Interface changes in a nanobody modelled against a CDGSH domain protein

The target was an iron-binding zinc finger CDGSH type domain-containing protein from Ecdysozoa, and its sequence here may represent a single domain. The binder was a nanobody (VHH), numbered sequentially along its chain. All structures and binding effects were computed rather than measured, and may be mistaken.

Target sequence: MGYSPLQQAQYSTVKDWIIGIGALIGSALFGYYIGMHLSKKKTRINSKIKLSIDKVAETVDLEDIGEQKVFCRCWKSNNWPYCDGSHNKHNQVTGDNVGPLIVKKTRA

Starting nanobody: QVQLQESGGGLVQPGGSLRLSCSASGSSFRIISAGWYRQALGKQRELVANIISDGSTFYIDSVKGRFTISRDNAKNMVYLQMNSLKPEDTAVYFCNALVKILGRHYDEFFYWGQGTQVTVSS

In silico complex, binder last:
């Protein structure tokens, strides 16, 4: 027993809507998945300095400081561990408020 | 030990141009990075442009394409070329530099100039 021509047209239209909704849901899930993976990579604080080693640490001898020395806290300096002003670019790009660490001697 | 002095400010019509200069003077120093900041009346001082030791430059969005920061290491000069000036660019412009003092120790300081007024109005 076949369907009337109008019922067959209605079935075709419903099938097309189901396929379209499925494609929209699939595209949204794919976009969410891609966005989630990209977001995880953005959580690194150190994206530049000595990335091939397990842990980055630096030692500075106190006698090498005369009156004052300026250290990087943005992890973007080309002269790391010393400041080169790169925190300004970092702040502009990310909306952050990072400044350097200033180490100075206090005299009596 | 190091002094920064700005020059080149003034009154200009909208669409005009100005070139700001920052002269660093003192003995036995090197500029690591420099920048231009501005402070409009009733507002906080904001970074405008920055140049670091490798020549890389950075600008805030409102001045990109209109302003150019540059430096002349031989003359210890930092410049800001300001083109297509708008009334909202009206502010006191300050030079700032991170300076290494040459000597037996690793001494580094931030210095500020006293500022130069830029006024854009008809």
């Amino acid at each position: 027993m076949g369907y009337s021509p109008l019922q067959q047209a209605q079935y075709s239209t419903v099938k097309d809507w189901i396929i379209g909704i499925g494609a929209l849901i699939g595209s949204a899930l794919f976009g969410y998945y891609i966005g989630m993976h990209l977001s995880k990579k953005k959580t690194r604080i150190n994206s530049k300095i000595k990335l091939s080693i397990d842990k980055v640490a630096e030692t500075v001898d106190l006698e090498d400081i005369g009156e004052q020395k300026v250290f990087c806290r943005c992890w973007k300096s080309n002269n790391w561990p010393y400041c080169d002003g790169s925190h300004n670019k970092h702040n502009q790009v990310t909306g952050d408020n990072v400044g350097p660490l200033i180490v100075k001697k206090t005299r009596a | 030990q190091v002094q920064l002095q700005e020059s080149g400010g003034g009154l200009v019509q909208p669409g005009g141009s100005l070139r700001l200069s920052c002269s660093a003077s003192g003995s036995s120093f090197r500029i690591i990075s420099a920048g231009w900041y501005r402070q409009a009346l009733g507002k906080q001082r904001e970074l405008v442009a920055n140049i670091i030791s490798d020549g890389s430059t950075f600008y805030i969005d409102s001045v990109k394409g209109r302003f150019t920061i540059s430096r002349d290491n031989a003359k210890n000069m930092v410049y800001l070329q300001m083109n297509s000036l708008k009334p909202e660019d009206t502010a006191v412009y300050f030079c700032n530099a991170l300076v290494k003092i040459l000597g037996r120790h690793y001494d580094e300081f931030f210095y500020w100039g006293q500022g130069t007024q830029v006024t854009v109005s008809s």

The site had two main parts. The nanobody's CDR3 lay along a loop and strand running from target I65 to V70, and reached P100 and I102. Its CDR1, CDR2 and a framework residue met target N78, the loop at C83 to G85, and a helix bearing N88 and K89. Every change below was made in the nanobody, starting from the best design so far.

(1) The first candidate carried F109H in CDR3, where the phenylalanine had rested against target Q68. The score left it about level with the starting design, which was retained. Histidine kept the Q68 contact, suggesting that another flat ring could serve here. Elsewhere, some packing was lost, including nanobody F58 against target K89, while nanobody H105 and Y106 gained hydrogen bonds.

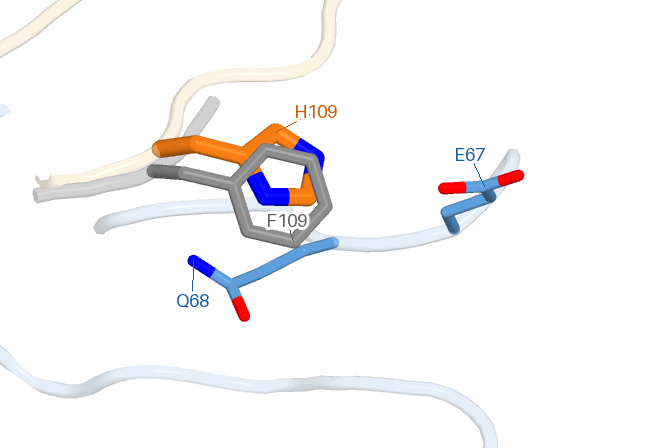
F109H beside target E67 and Q68, with the old side chain in gray, the new one in orange and target residues in blue. Each close-up shows one of several predicted models, with close polar atoms joined by dashes; the discussion ignores those that don't recur across predictions.

(2) I32L+I52T altered a CDR1 isoleucine that touched target D84 and a CDR2 isoleucine that covered D84 and G85. The candidate was inferior by the score and was dropped. No reliable binding arrangement emerged. A differently branched or smaller, more polar side chain may have fitted this loop less well, but the two effects could not be separated.

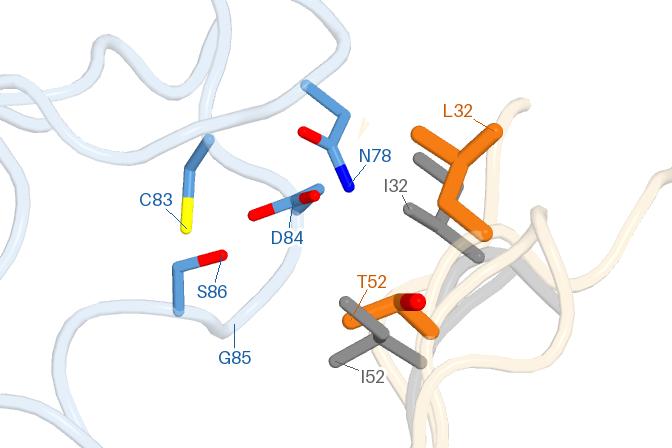
I32L+I52T near target N78 and C83 to S86.

(3) I52R+F58R replaced two CDR2 residues, which had lain against target D84 and G85 and against K89, respectively. The pair was expected to reduce affinity greatly and was rejected. The complex could not be modelled with confidence. Arginine might have crowded the loop from position 52, or been repelled by K89 at position 58.

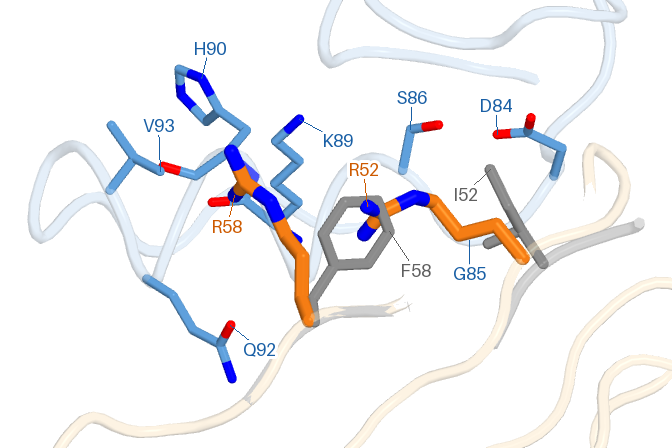
I52R+F58R laid onto the earlier design's pose, with target D84 to S86, K89, H90, Q92 and V93.

(4) S33E+I52H changed a CDR1 serine that only grazed target D84 and G85, along with the isoleucine packed against them. This candidate was far inferior by the score and was discarded. Its placement on the target was uncertain. Glutamate would have brought negative charge close to D84, although the histidine could equally have disturbed the fit.

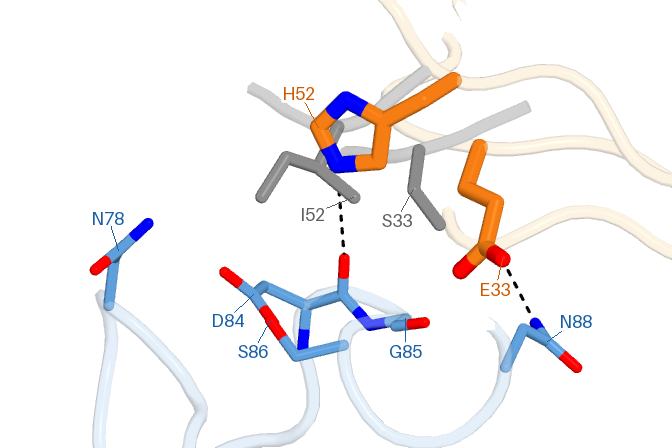
S33E+I52H near target N78, D84 to S86 and N88.

(5) I32N+F109H combined changes at the residues touching target D84 and Q68, respectively. It was expected to reduce affinity and was not kept. No dependable model of the interface resulted. Because F109H alone had been neutral, the likelier cause was I32N, which removed nonpolar surface from beside the D84 loop.

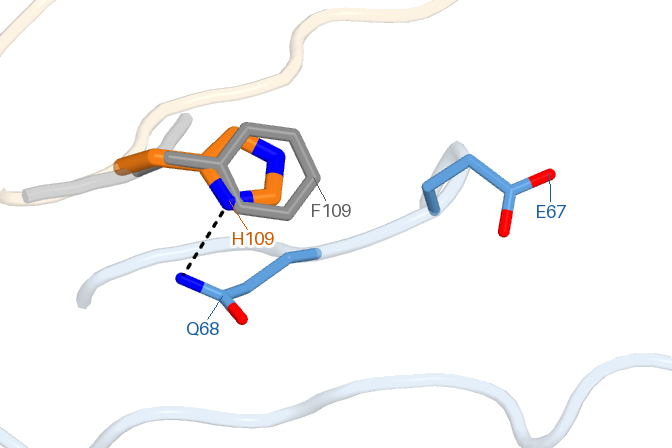
F109H with target E67 and Q68.

(6) S33T+D107H altered the serine at the edge of target D84 and G85, and a CDR3 aspartate that hydrogen-bonded to the target backbone at G66, E67 and Q68. By the score the candidate was much inferior, and it was set aside. The binding mode was unresolved. Histidine probably could not reproduce the aspartate's bonds, though S33T may have contributed.

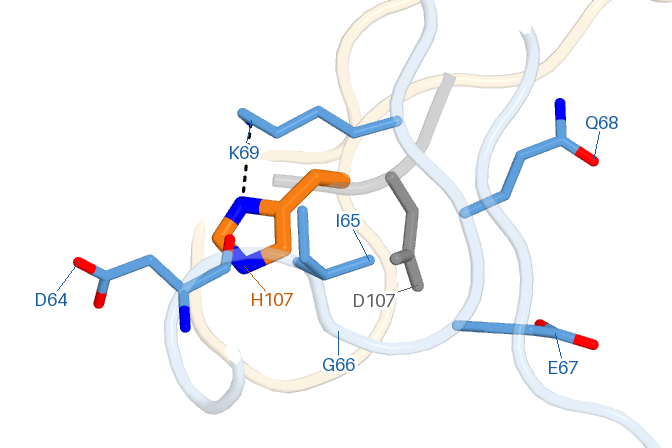
D107H with target D64 to K69.

(7) D107L changed that aspartate alone, which, besides bonding to the backbone, sat near the like charge of target E67. A large reduction in affinity was expected, so the starting design stood. Again no trustworthy arrangement was found. Leucine's side chain cannot form hydrogen bonds, and their loss apparently outweighed any relief of charge repulsion.

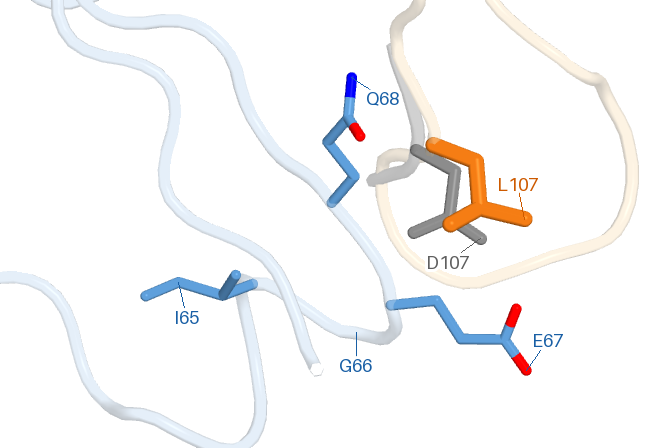
D107L with target I65 to Q68.

(8) F109N put a small amide in place of the ring lying on target Q68. It proved inferior by the score and was abandoned. The model did not settle convincingly on the target. Since polar histidine had been tolerated, the missing ring seemed a better explanation than polarity.

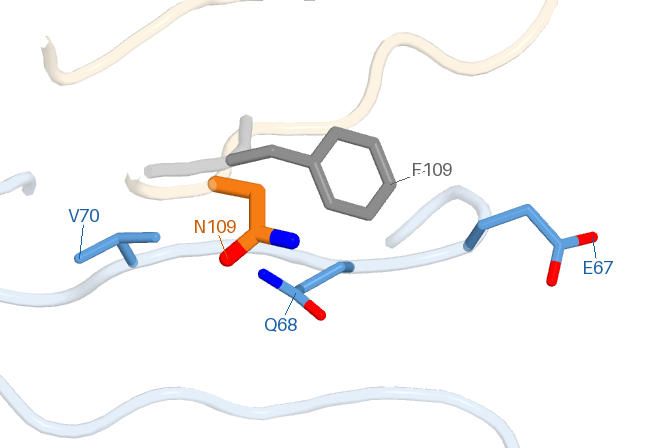
F109N near target E67, Q68 and V70.

(9) E108M replaced a CDR3 glutamate that packed against target K69 and V70, formed a salt bridge with K69 and hydrogen-bonded to the V70 backbone. Its own main chain was bonded to target Q68. The change was expected to enhance affinity, and this became the best design so far. Methionine kept the Q68 bonds and the packing, and also reached target Y82. Flexible nonpolar contact with V70 and Y82 evidently repaid the loss of the glutamate's polar interactions and of the bond from nanobody D107 to target G66.

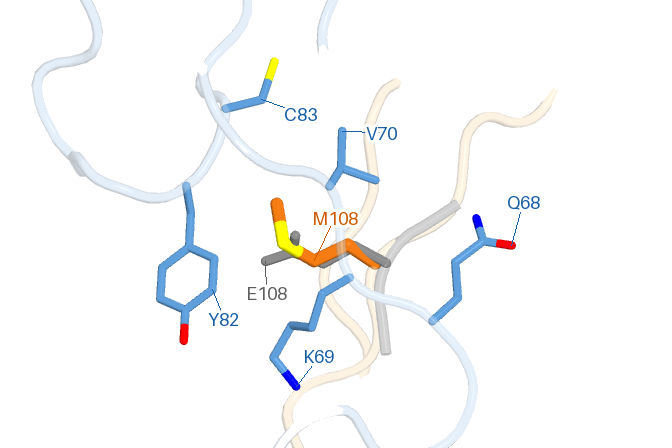
E108M with target Q68 to V70, Y82 and C83.

(10) S56D+G103S changed a CDR2 and a CDR3 residue, neither in consistent contact with the target. The candidate was superior by the score, and both changes were carried forward with E108M. Neither new residue made a lasting contact, but nanobody Y106 gained a main-chain bond to target K69, and D107 gained bonds to the G66 and Q68 backbone. Nanobody M108 ceased to pack on K69. Serine may have steadied CDR3, or aspartate may have been drawn toward target K89, but the contacts established neither cause.

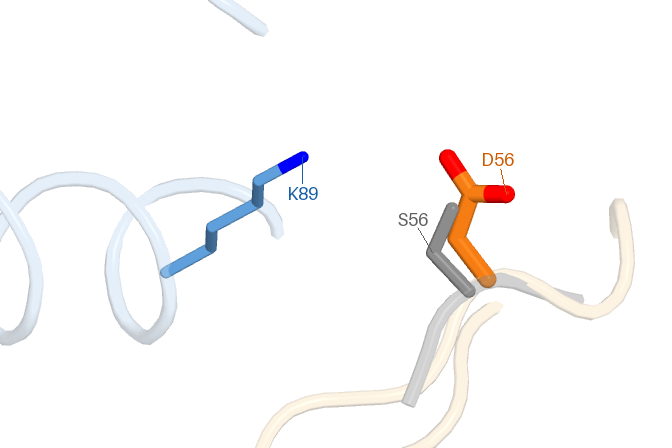
S56D near target K89.

(11) F109I substituted a branched aliphatic side chain for the ring, which now touched both target E67 and Q68. It was expected to reduce affinity and was not adopted. Isoleucine reached only Q68, implying that nonpolar character could not replace a broad, flat face.

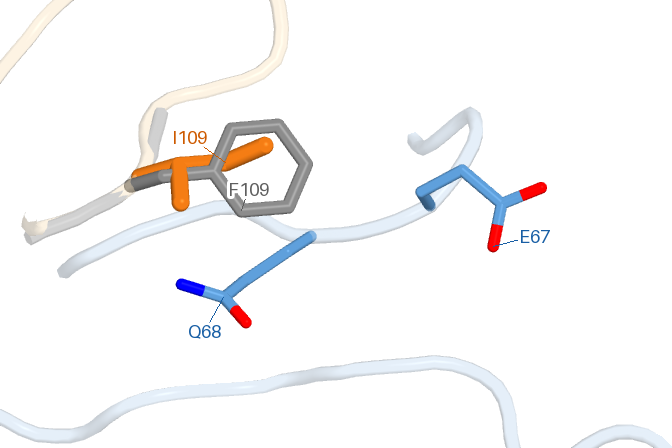
F109I with target E67 and Q68.

(12) D54N+M108W altered a CDR2 aspartate hydrogen-bonded to target N78 and the methionine lying on V70 and Y82. The score placed it far below the best design so far, which was retained. Asparagine scarcely reached N78. Tryptophan kept the Q68 bonds and touched K69, V70 and Y82, but other contacts disappeared, including the bond from nanobody D107 to target G66. Its bulk may have displaced CDR3, though the lost N78 bond could also have mattered.

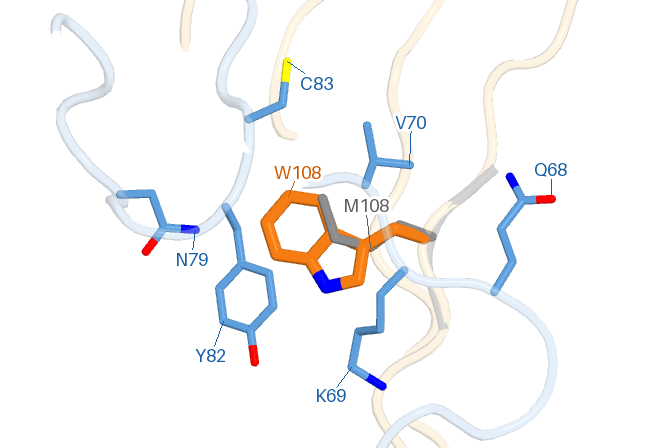
M108W with target Q68 to V70, N79, Y82 and C83.

(13) D54A+F109L changed the aspartate bonded to target N78 and the ring against E67 and Q68. The candidate was inferior by the score and was dropped. Alanine lost the hydrogen bond, whereas leucine kept both contacts, and packing on target N88, K89 and P100 fell away. As with D54N, the missing N78 bond was a plausible but unisolated cause.

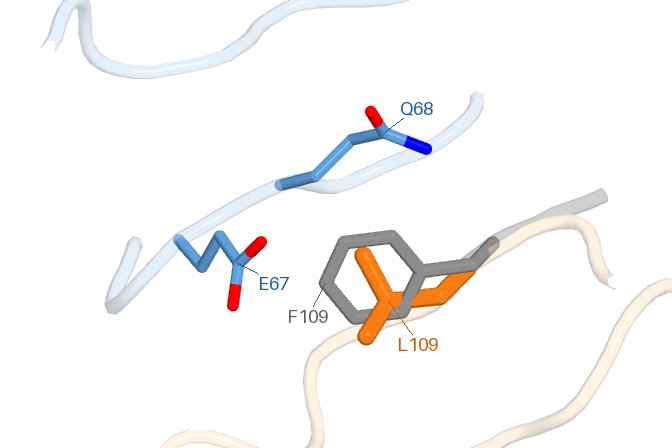
F109L with target E67 and Q68.

(14) M108S+F109L replaced the neighbouring residues that covered target V70 and Y82, and E67 and Q68. Affinity was expected to fall sharply, and the candidate was rejected. No credible complex was obtained. Serine was probably too short to cover V70 and Y82, and losing the adjacent ring may have compounded this.

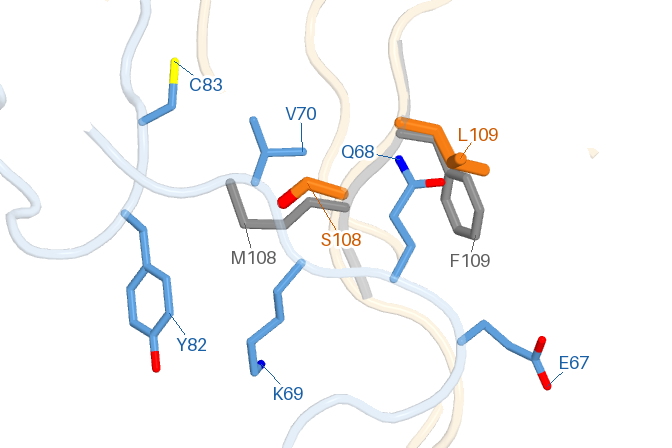
M108S+F109L with target E67 to V70, Y82 and C83.

(15) F109N was tried again, now with the ring spanning target E67 and Q68. The result was inferior by the score, leaving the best design so far unchanged. Asparagine hydrogen-bonded to Q68, but the packing vanished, as did a bond from nanobody D107 to the Q68 backbone. A polar contact seemed a poor exchange for the ring.

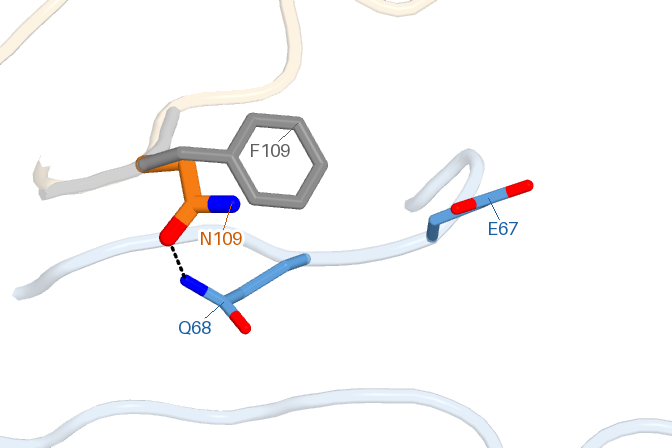
F109N with target E67 and Q68.

(16) F58V shortened the CDR2 residue that lay against target K89. It was expected to enhance affinity and was kept. Despite its smaller size, valine touched N88 and Q92 as well as K89, perhaps because it let CDR2 sit closer to the helix. In this model, nanobody D56 also formed a salt bridge with K89, and N50 hydrogen-bonded to N88.

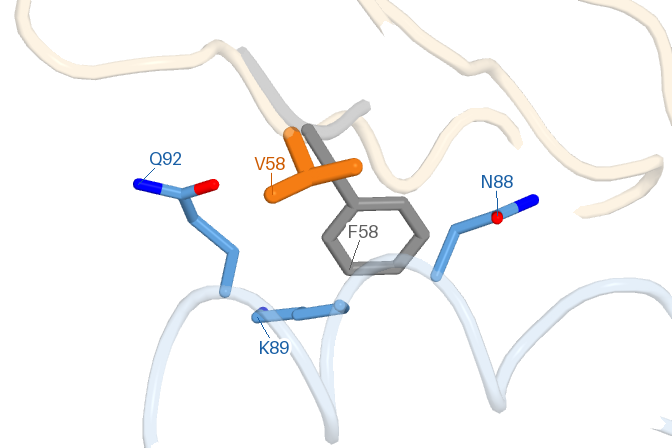
F58V with target N88, K89 and Q92.

The best design overall carried S56D+F58V+G103S+E108M. It was far superior to the starting nanobody by the score, and its interface was predicted with confidence.

Final nanobody: QVQLQESGGGLVQPGGSLRLSCSASGSSFRIISAGWYRQALGKQRELVANIISDGDTVYIDSVKGRFTISRDNAKNMVYLQMNSLKPEDTAVYFCNALVKILSRHYDMFFYWGQGTQVTVSS

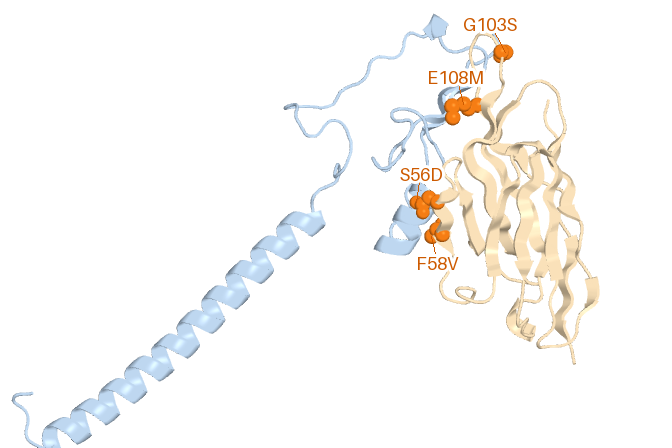
The whole final complex, with the target in pale blue, the nanobody in pale orange and the changed side chains as orange spheres.

The predictions favored a binder whose CDR3 followed the target's G66 to V70 segment closely. They called for aspartate at nanobody position 107 to bond to the backbone, flexible nonpolar methionine at 108 against V70 and Y82, and a flat ring at 109 over E67 and Q68. Nanobody L98 and F110, never varied, supplied further packing around V70. At the target's helix, compact valine was preferred at position 58, with aspartate at 56 near K89, although S56D was only tested together with G103S. Evidence from paired changes also supported keeping I32 and I52 against the D84 loop and D54 beside N78. The predictions disfavored leucine at 107 and asparagine or isoleucine at 109. Less certainly, they argued against very small or bulky residues at 108, glutamate at 33, and arginine at 52 and 58.